A largely helical surface that mixes hydrophobic and charged side chains asks a binder to bury nonpolar groups without leaving charges stranded away from water. Such a site, on a Rhodobacterales toxin, was the target for a nanobody (VHH). All structures and binding effects were computed, not measured.

Target sequence: MADPRWVIRPAARADLAAIWRYGLETWGEAQADAYADSLFALFDLLADFPEMARERSEFTPPVRIHPSGAHLVIYRLEQGCPDILRILHARQDLTAYLSE

Starting nanobody: QWQLVESGGGLVQAGGSLRLSCTASGFRLRFADIGWYRQTAGNEREWVALIDNGITITYADSVKGRFTISRDNAKNTVYLQMNSLKPEDTAVYYCTAEIWVTTDTKIRYWGQGTPVTVSS

A model of the two together, with the target as the first chain:
Amino acid sequence: MADPRWVIRPAARADLAAIWRYGLETWGEAQADAYADSLFALFDLLADFPEMARERSEFTPPVRIHPSGAHLVIYRLEQGCPDILRILHARQDLTAYLSE
Amino acid sequence: QWQLVESGGGLVQAGGSLRLSCTASGFRLRFADIGWYRQTAGNEREWVALIDNGITITYADSVKGRFTISRDNAKNTVYLQMNSLKPEDTAVYYCTAEIWVTTDTKIRYWGQGTPVTVSS
């Protein structure tokens, strides 16, 4: 049994699938897959450096935010492990999404 | 249109091996919980193997040590390697995928099934 280096919440899994689908429809399969690969690579990097993004206490509960391409990866730490909460477009109103 | 297509079933002698394949179109299996179920005539579908959260692999007790689930992300395909087959493994094998479409909503897709017959 392997311990995960990071975990991903259902909402973020839905976000990732929607991002891939948009990329498939807009630029094609190769670019969509490459973009998804870059997001997964960031998750691995966050596992190596969990506190690289500062904690943002203006949100309840507080979250950490790191950019990736056109998106922001929203996470928190659970026992030192990144817990990926959402992957939102950088121009979205984070208050509307993170208040939920 | 999202689809799962199974292949690789057939007739095999007891003690033999088969590898089932399941290829997805319209979505990526790397974003789904994926697994295999089987069904004998007159019975409910029985869970066989699962890759949960892309990481955790579990098996039904009846197949542990004989069956291996694996995934090839580049081919968008999941496999079930079935070794040391027994007549009791005779069933229609179904591939399934569960995809989160919202925080609260999960959709499950099923393939059409691939029949496996293990003769004694």
């Amino acid at each position: 049994m392997a311990d995960p280096r990071w975990v991903i919440r259902p909402a973020a899994r839905a976000d990732l699938a929607a991002i891939w689908r948009y990329g498939l429809e807009t630029w094609g399969e190769a670019q969509a897959d490459a973009y998804a690969d870059s997001l997964f690579a960031l998750f691995d990097l966050l596992a190596d450096f969990p506190e690289m993004a500062r904690e943002r206490s203006e949100f309840t509960p507080p979250v950490r935010i790191h950019p990736s391409g056109a998106h922001l990866v929203i996470y928190r730490l659970e026992q030192g492990c990144p817990d990926i909460l959402r992957i939102l477009h950088a121009r979205q109103d984070l208050t509307a999404y993170l208040s939920e | 249109q999202w689809q799962l297509v199974e292949s690789g079933g057939g007739l095999v002698q007891a003690g033999g091996s088969l590898r089932l394949s399941c290829t997805a179109s319209g979505f990526r299996l790397r974003f789904a919980d994926i697994g295999w179920y089987r069904q004998t005539a007159g019975n409910e579908r029985e869970w066989v193997a699962l890759i949960d959260n892309g990481i955790t692999i579990t098996y039904a007790d009846s197949v542990k040590g004989r069956f291996t689930i694996s995934r090839d992300n580049a081919k968008n395909t999941v496999y079930l390697q079935m070794n040391s087959l027994k007549p009791e493994d005779t069933a229609v094998y179904y591939c399934t995928a569960e995809i989160w479409v919202t925080t609260d909503t999960k959709i499950r897709y099923w393939g059409q099934g691939t029949p496996v017959t293990v003769s004694s």

Numbering is sequential along each chain, and residues belong to the binder unless assigned to the target. Each candidate was made from, and compared with, the incumbent, the best design so far.

## Candidate 1

R28E reversed a charge in CDR1 of the starting design, which had no reliable pose and thus no assignable contacts. Predicted binding was weaker. The pose stayed uncertain, offering no explanation.

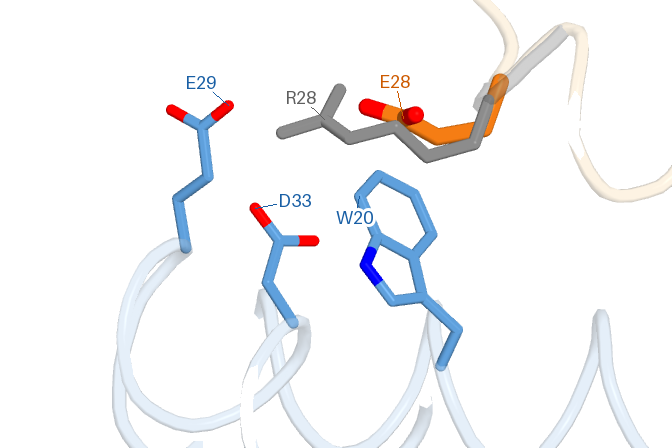
R28E with target W20, E29 and D33 (old side chain gray, new orange, target residues blue). In every panel, a dashed line is a polar contact in that particular model; the text follows the consensus of the predictions, so the two can differ.

## Candidate 2

F31G removed an aromatic side chain from CDR1. The candidate was a poorer predicted binder. No dependable pose emerged, although lost hydrophobic surface or added flexibility could have been responsible.

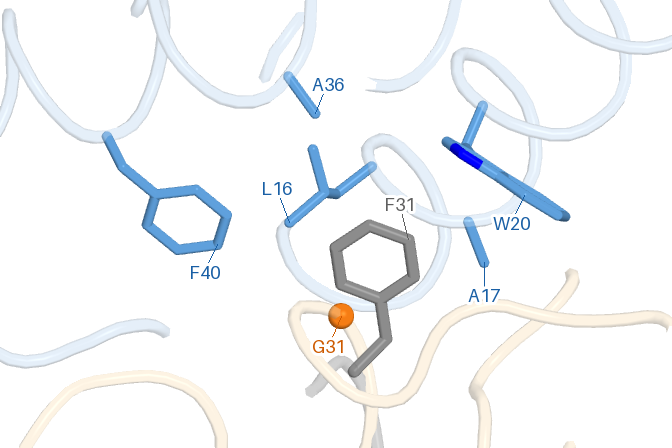
F31G with target L16, W20, A36 and F40.

## Candidate 3

R28T exchanged the CDR1 arginine for a short, neutral residue. This was predicted to impair binding, and the contacts remained unresolved.

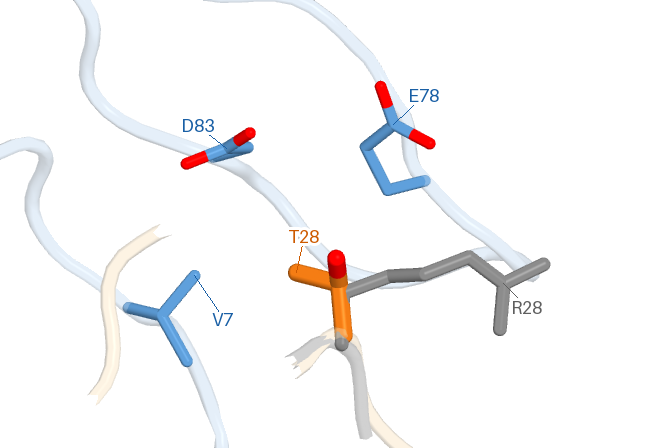
R28T with target V7, E78 and D83, the old binder superposed on the new pose.

## Candidate 4

R28S and F31R together moved a positive charge along CDR1 and removed a ring. Predicted binding weakened, again with no trustworthy pose to interpret.

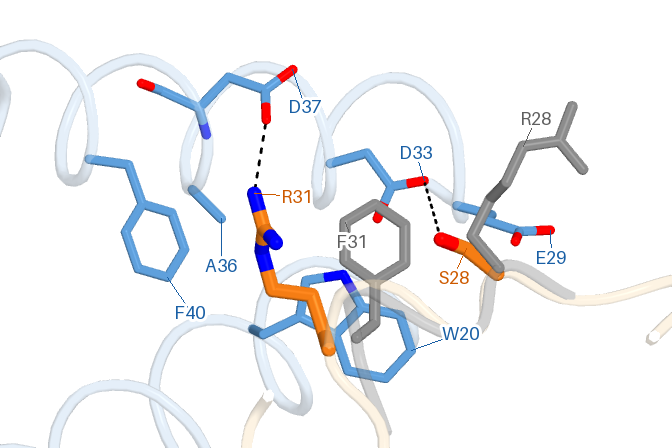
R28S and F31R with target W20, D33 and F40, the old binder superposed on the new pose.

## Candidate 5

T103A trimmed a CDR3 threonine whose contacts were unknown. The modelled interface improved, and this candidate became the incumbent. A defined pose emerged, with A103 against target A11. Removing the polar, branched side chain may have helped the loop settle on this nonpolar spot.

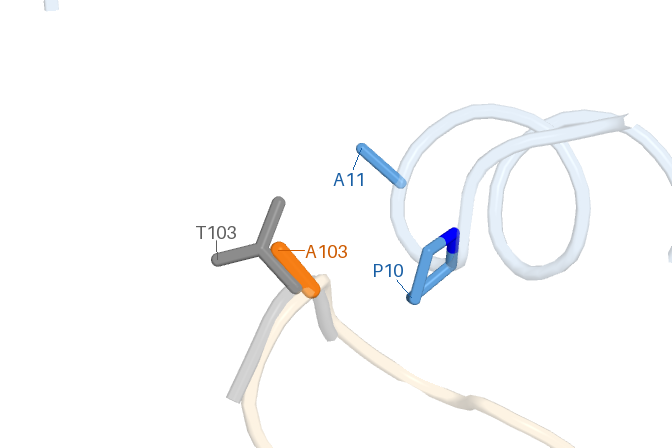
T103A with target P10 and A11.

## Candidate 6

R30Y replaced a CDR1 arginine that formed a salt bridge with target D37 and lay against target F40. The modelled interface deteriorated. Y30 touched target A36 and F40, while F31 shifted toward target A17, losing both those residues and its backbone hydrogen bond to target R13. The tyrosine probably displaced its neighbour, besides forfeiting the salt bridge.

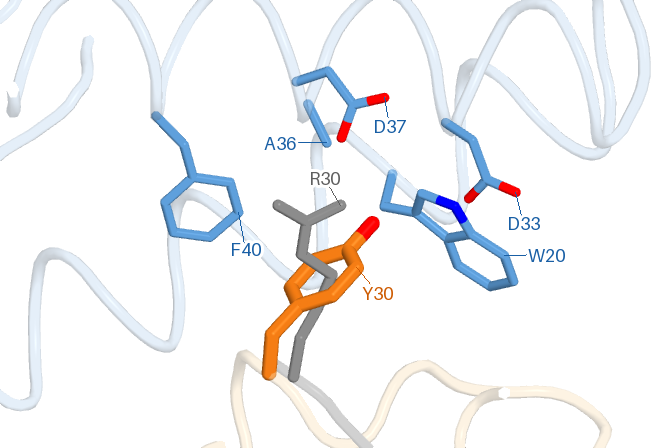
R30Y with target A36, D37 and F40.

## Candidate 7

I55G removed a CDR2 side chain resting on target P4 and V7, while W100Y changed a CDR3 ring covering target P10, R13 and A14. Predicted binding was weaker. Y100 kept those partners and N53 gained contact with target R13, but G55 made no lasting contact, and the F31 and A32 backbones lost their hydrogen bonds to that arginine. Either kind of loss could have contributed.

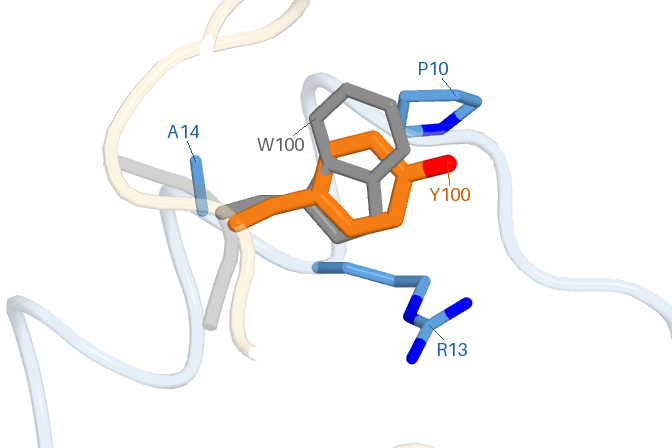
W100Y with target P10, R13 and A14.

## Candidate 8

F31L and W100L replaced two rings with leucines. F31 had nestled among target L16, W20, A36 and F40, and W100 had covered target P10, R13 and A14. The result was a far poorer predicted binder, with no reliable pose. Broad aromatic surface probably mattered at one or both positions.

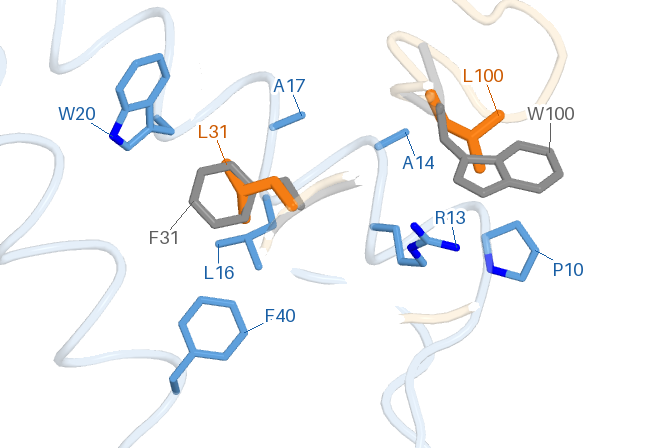
F31L and W100L with target P10, R13, W20 and F40.

## Candidate 9

R28K and F31I altered the same phenylalanine and an arginine that contacted target W20 and formed salt bridges with target E29 and D33. The pair was predicted to impair binding, and the pose became uncertain. Preserving charge and hydrophobicity was apparently insufficient when side-chain shapes changed.

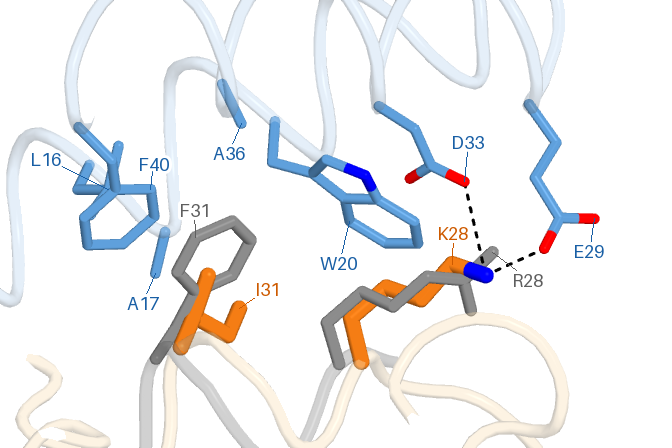
R28K and F31I with target W20, E29, D33 and F40.

## Candidate 10

N53I replaced a CDR2 asparagine that only grazed target I8 and R13, and W100Y changed the ring over target P10, R13 and A14. Predicted binding was stronger, and both replacements joined T103A in the incumbent.

I53 fitted against target I8, R13 and F40, while Y100 retained target P10 and R13. The new nonpolar packing plausibly outweighed losing the F31 and A32 backbone bonds to target R13 and the I55 contact with target P4, although neither replacement was tested alone.

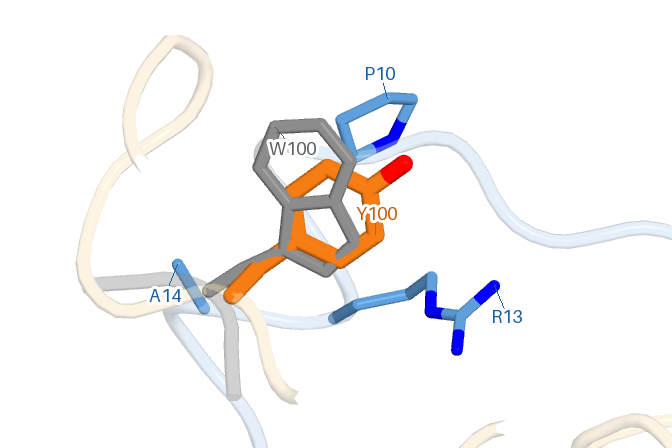
W100Y with target P10, R13 and A14.

## Candidate 11

F31W and I53W enlarged two residues that shared target F40, the first also touching target W20 and the second target I8. This gave a poorer predicted binder. Both kept their partners, with W31 adding target A17 and W53 adding target W6 and L16. The contacts did not explain the decline, though crowding was possible.

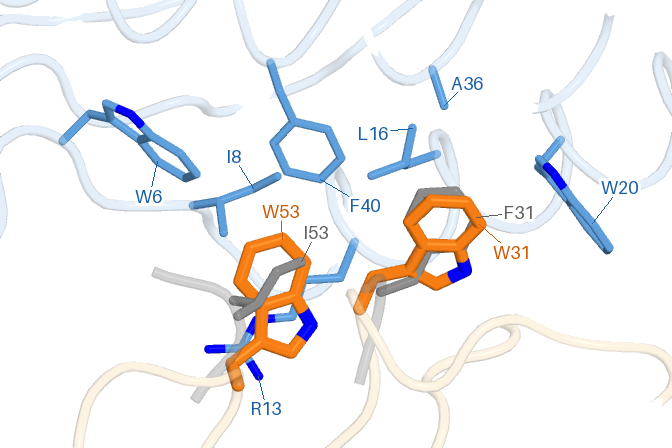
F31W and I53W with target W6, L16, W20 and F40.

## Candidate 12

Y100P and V101A changed adjacent CDR3 residues, the first lying on target P10 and R13, the second brushing target A14. The modelled interface deteriorated sharply. P100 touched target R13 and A14, while A101 had no persistent partner. Losing the aromatic ring, or constraining the backbone with proline, may have unseated the loop.

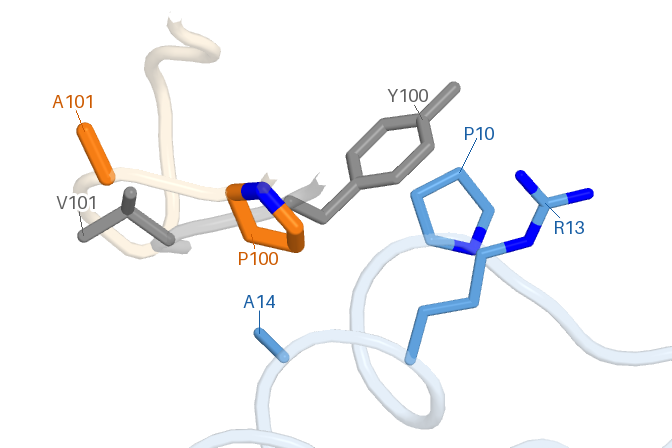
Y100P and V101A with target P10, R13 and A14.

## Candidate 13

R30V and F31V shortened the arginine paired with target D37 and the ring set among target L16, W20, A36 and F40. Predicted binding was much weaker, and the binder could no longer be placed reliably. The valines offered no charge and probably lacked the necessary reach.

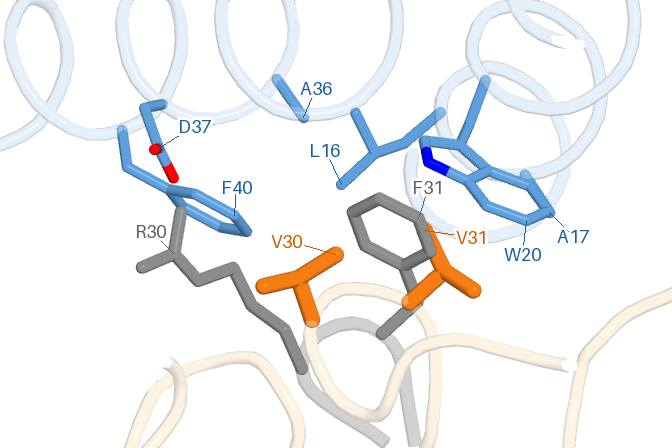
R30V and F31V with target L16, W20, D37 and F40.

## Candidate 14

A103Y put a large ring where alanine met target A11. The replacement was predicted to impair binding. Y103 maintained that contact, but I53 lost target I8, suggesting that accommodating the ring shifted the binder.

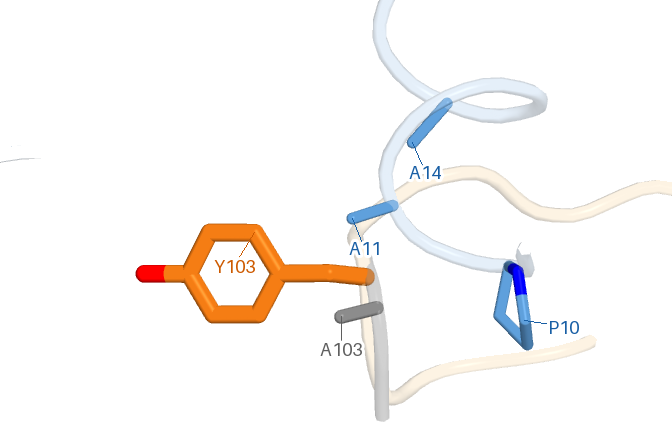
A103Y with target P10, A11 and A14.

## Candidate 15

V101Y enlarged the CDR3 valine that skimmed target A14. Predicted binding was essentially unchanged, so the incumbent stayed. Y101 made only glancing contact with target A14 and R21, consistent with a peripheral position.

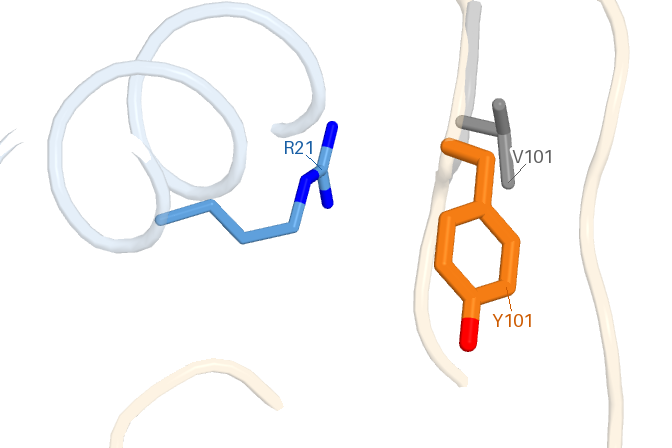
V101Y with target R21.

## Candidate 16

A103R placed a long, charged side chain at the contact with target A11. The modelled interface was about as good as before, and alanine was retained. R103 still met target A11, despite approaching the like charge of target R86. Flexibility may have let arginine fit where threonine and tyrosine fared less well.

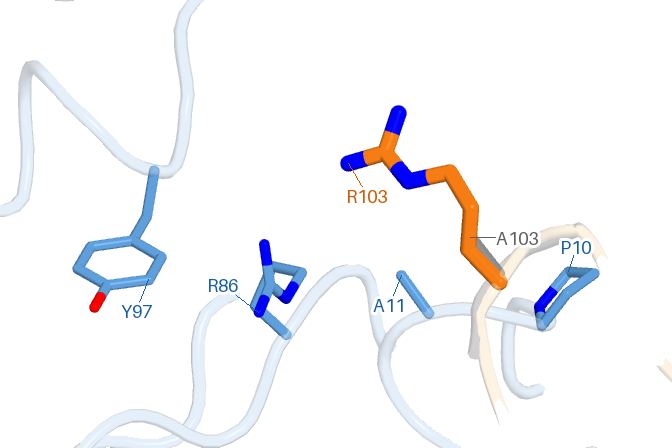
A103R with target A11 and R86.

## Candidate 17

R30I and F31I replaced the partner of target D37 and the ring contacting target L16, W20, A36 and F40. The candidate was a poorer predicted binder. I30 kept only target F40, I31 kept only target W20, and I53 lost target I8. A new salt bridge from D52 to target R13, and added packing by R28 and A103, apparently could not compensate.

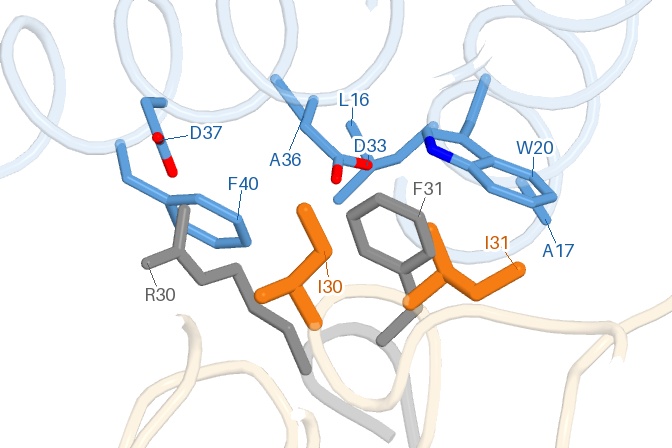
R30I and F31I with target L16, W20, D37 and F40.

## Candidate 18

R28D reversed the charge of the arginine that lay against target W20 and paired with target E29 and D33. The modelled interface deteriorated. D28 still touched the tryptophan but sat near the negative charge of target D33, so repulsion probably compounded the loss of the salt bridges.

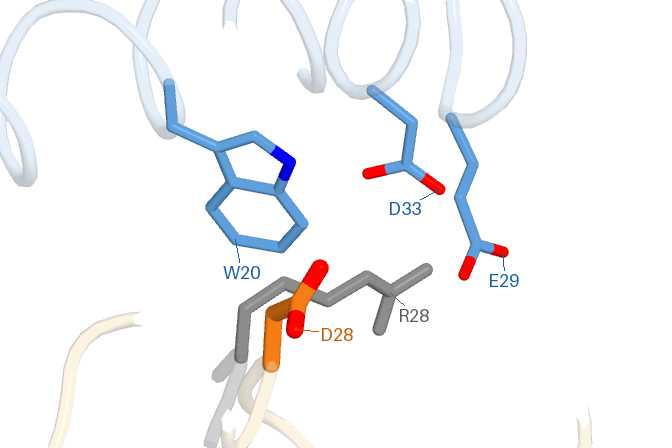
R28D with target W20, E29 and D33.

## Candidate 19

G54T added a side chain in CDR2, where glycine scarcely reached target W6. It was predicted to improve binding and was kept. T54 rested against target P4 and W6, and F31 regained its backbone bond to target R13. R28 lost its packing against target E29 but preserved the salt bridge. Threonine probably filled space that glycine had left empty.

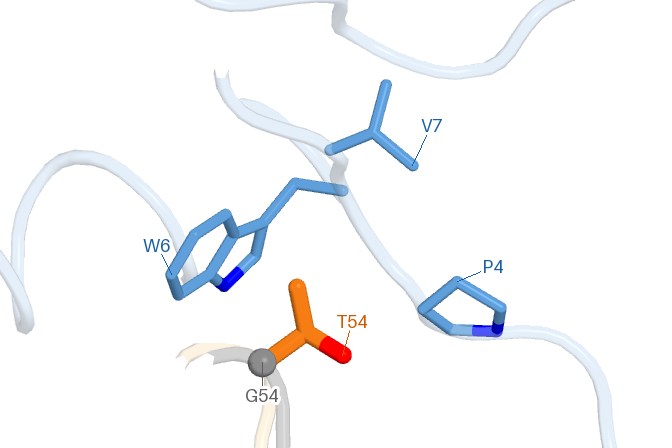
G54T with target P4, W6 and V7.

## The resulting design and the target's preferences

Candidate 19 was the best overall, carrying N53I, G54T, W100Y and T103A. It was a far better predicted binder than the starting nanobody, although its interface was modelled with only moderate confidence.

Final sequence: QWQLVESGGGLVQAGGSLRLSCTASGFRLRFADIGWYRQTAGNEREWVALIDITITITYADSVKGRFTISRDNAKNTVYLQMNSLKPEDTAVYYCTAEIYVTADTKIRYWGQGTPVTVSS

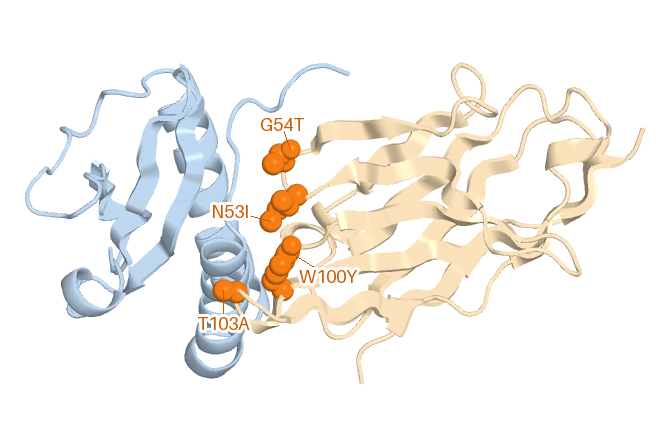
The final complex, with the target pale blue, the binder pale orange and side chains differing from the start as orange spheres.

In CDR1, the predictions favored phenylalanine at 31, within the hydrophobic patch of target L16, W20, A36 and F40, and arginine at 28, beside the acidic target E29 and D33. Arginine was also preferred at 30, although in the final model it lay against target F40 without the earlier salt bridge. The binder's own D33 paired with target R13, and T58 touched target M1, but neither was varied.

In CDR2, the favored combination was a medium-sized hydrophobic residue, isoleucine, at 53 and threonine at 54. In CDR3, it was an aromatic ring at 100, over target P10 and R13, and alanine at 103, where arginine was also tolerated.

The predictions argued against acidic residues at 28, tyrosine at 30 or 103, and paired tryptophans at 31 and 53. Every candidate lacking an aromatic ring at 31 or 100 was a poorer predicted binder, although most also carried a second replacement.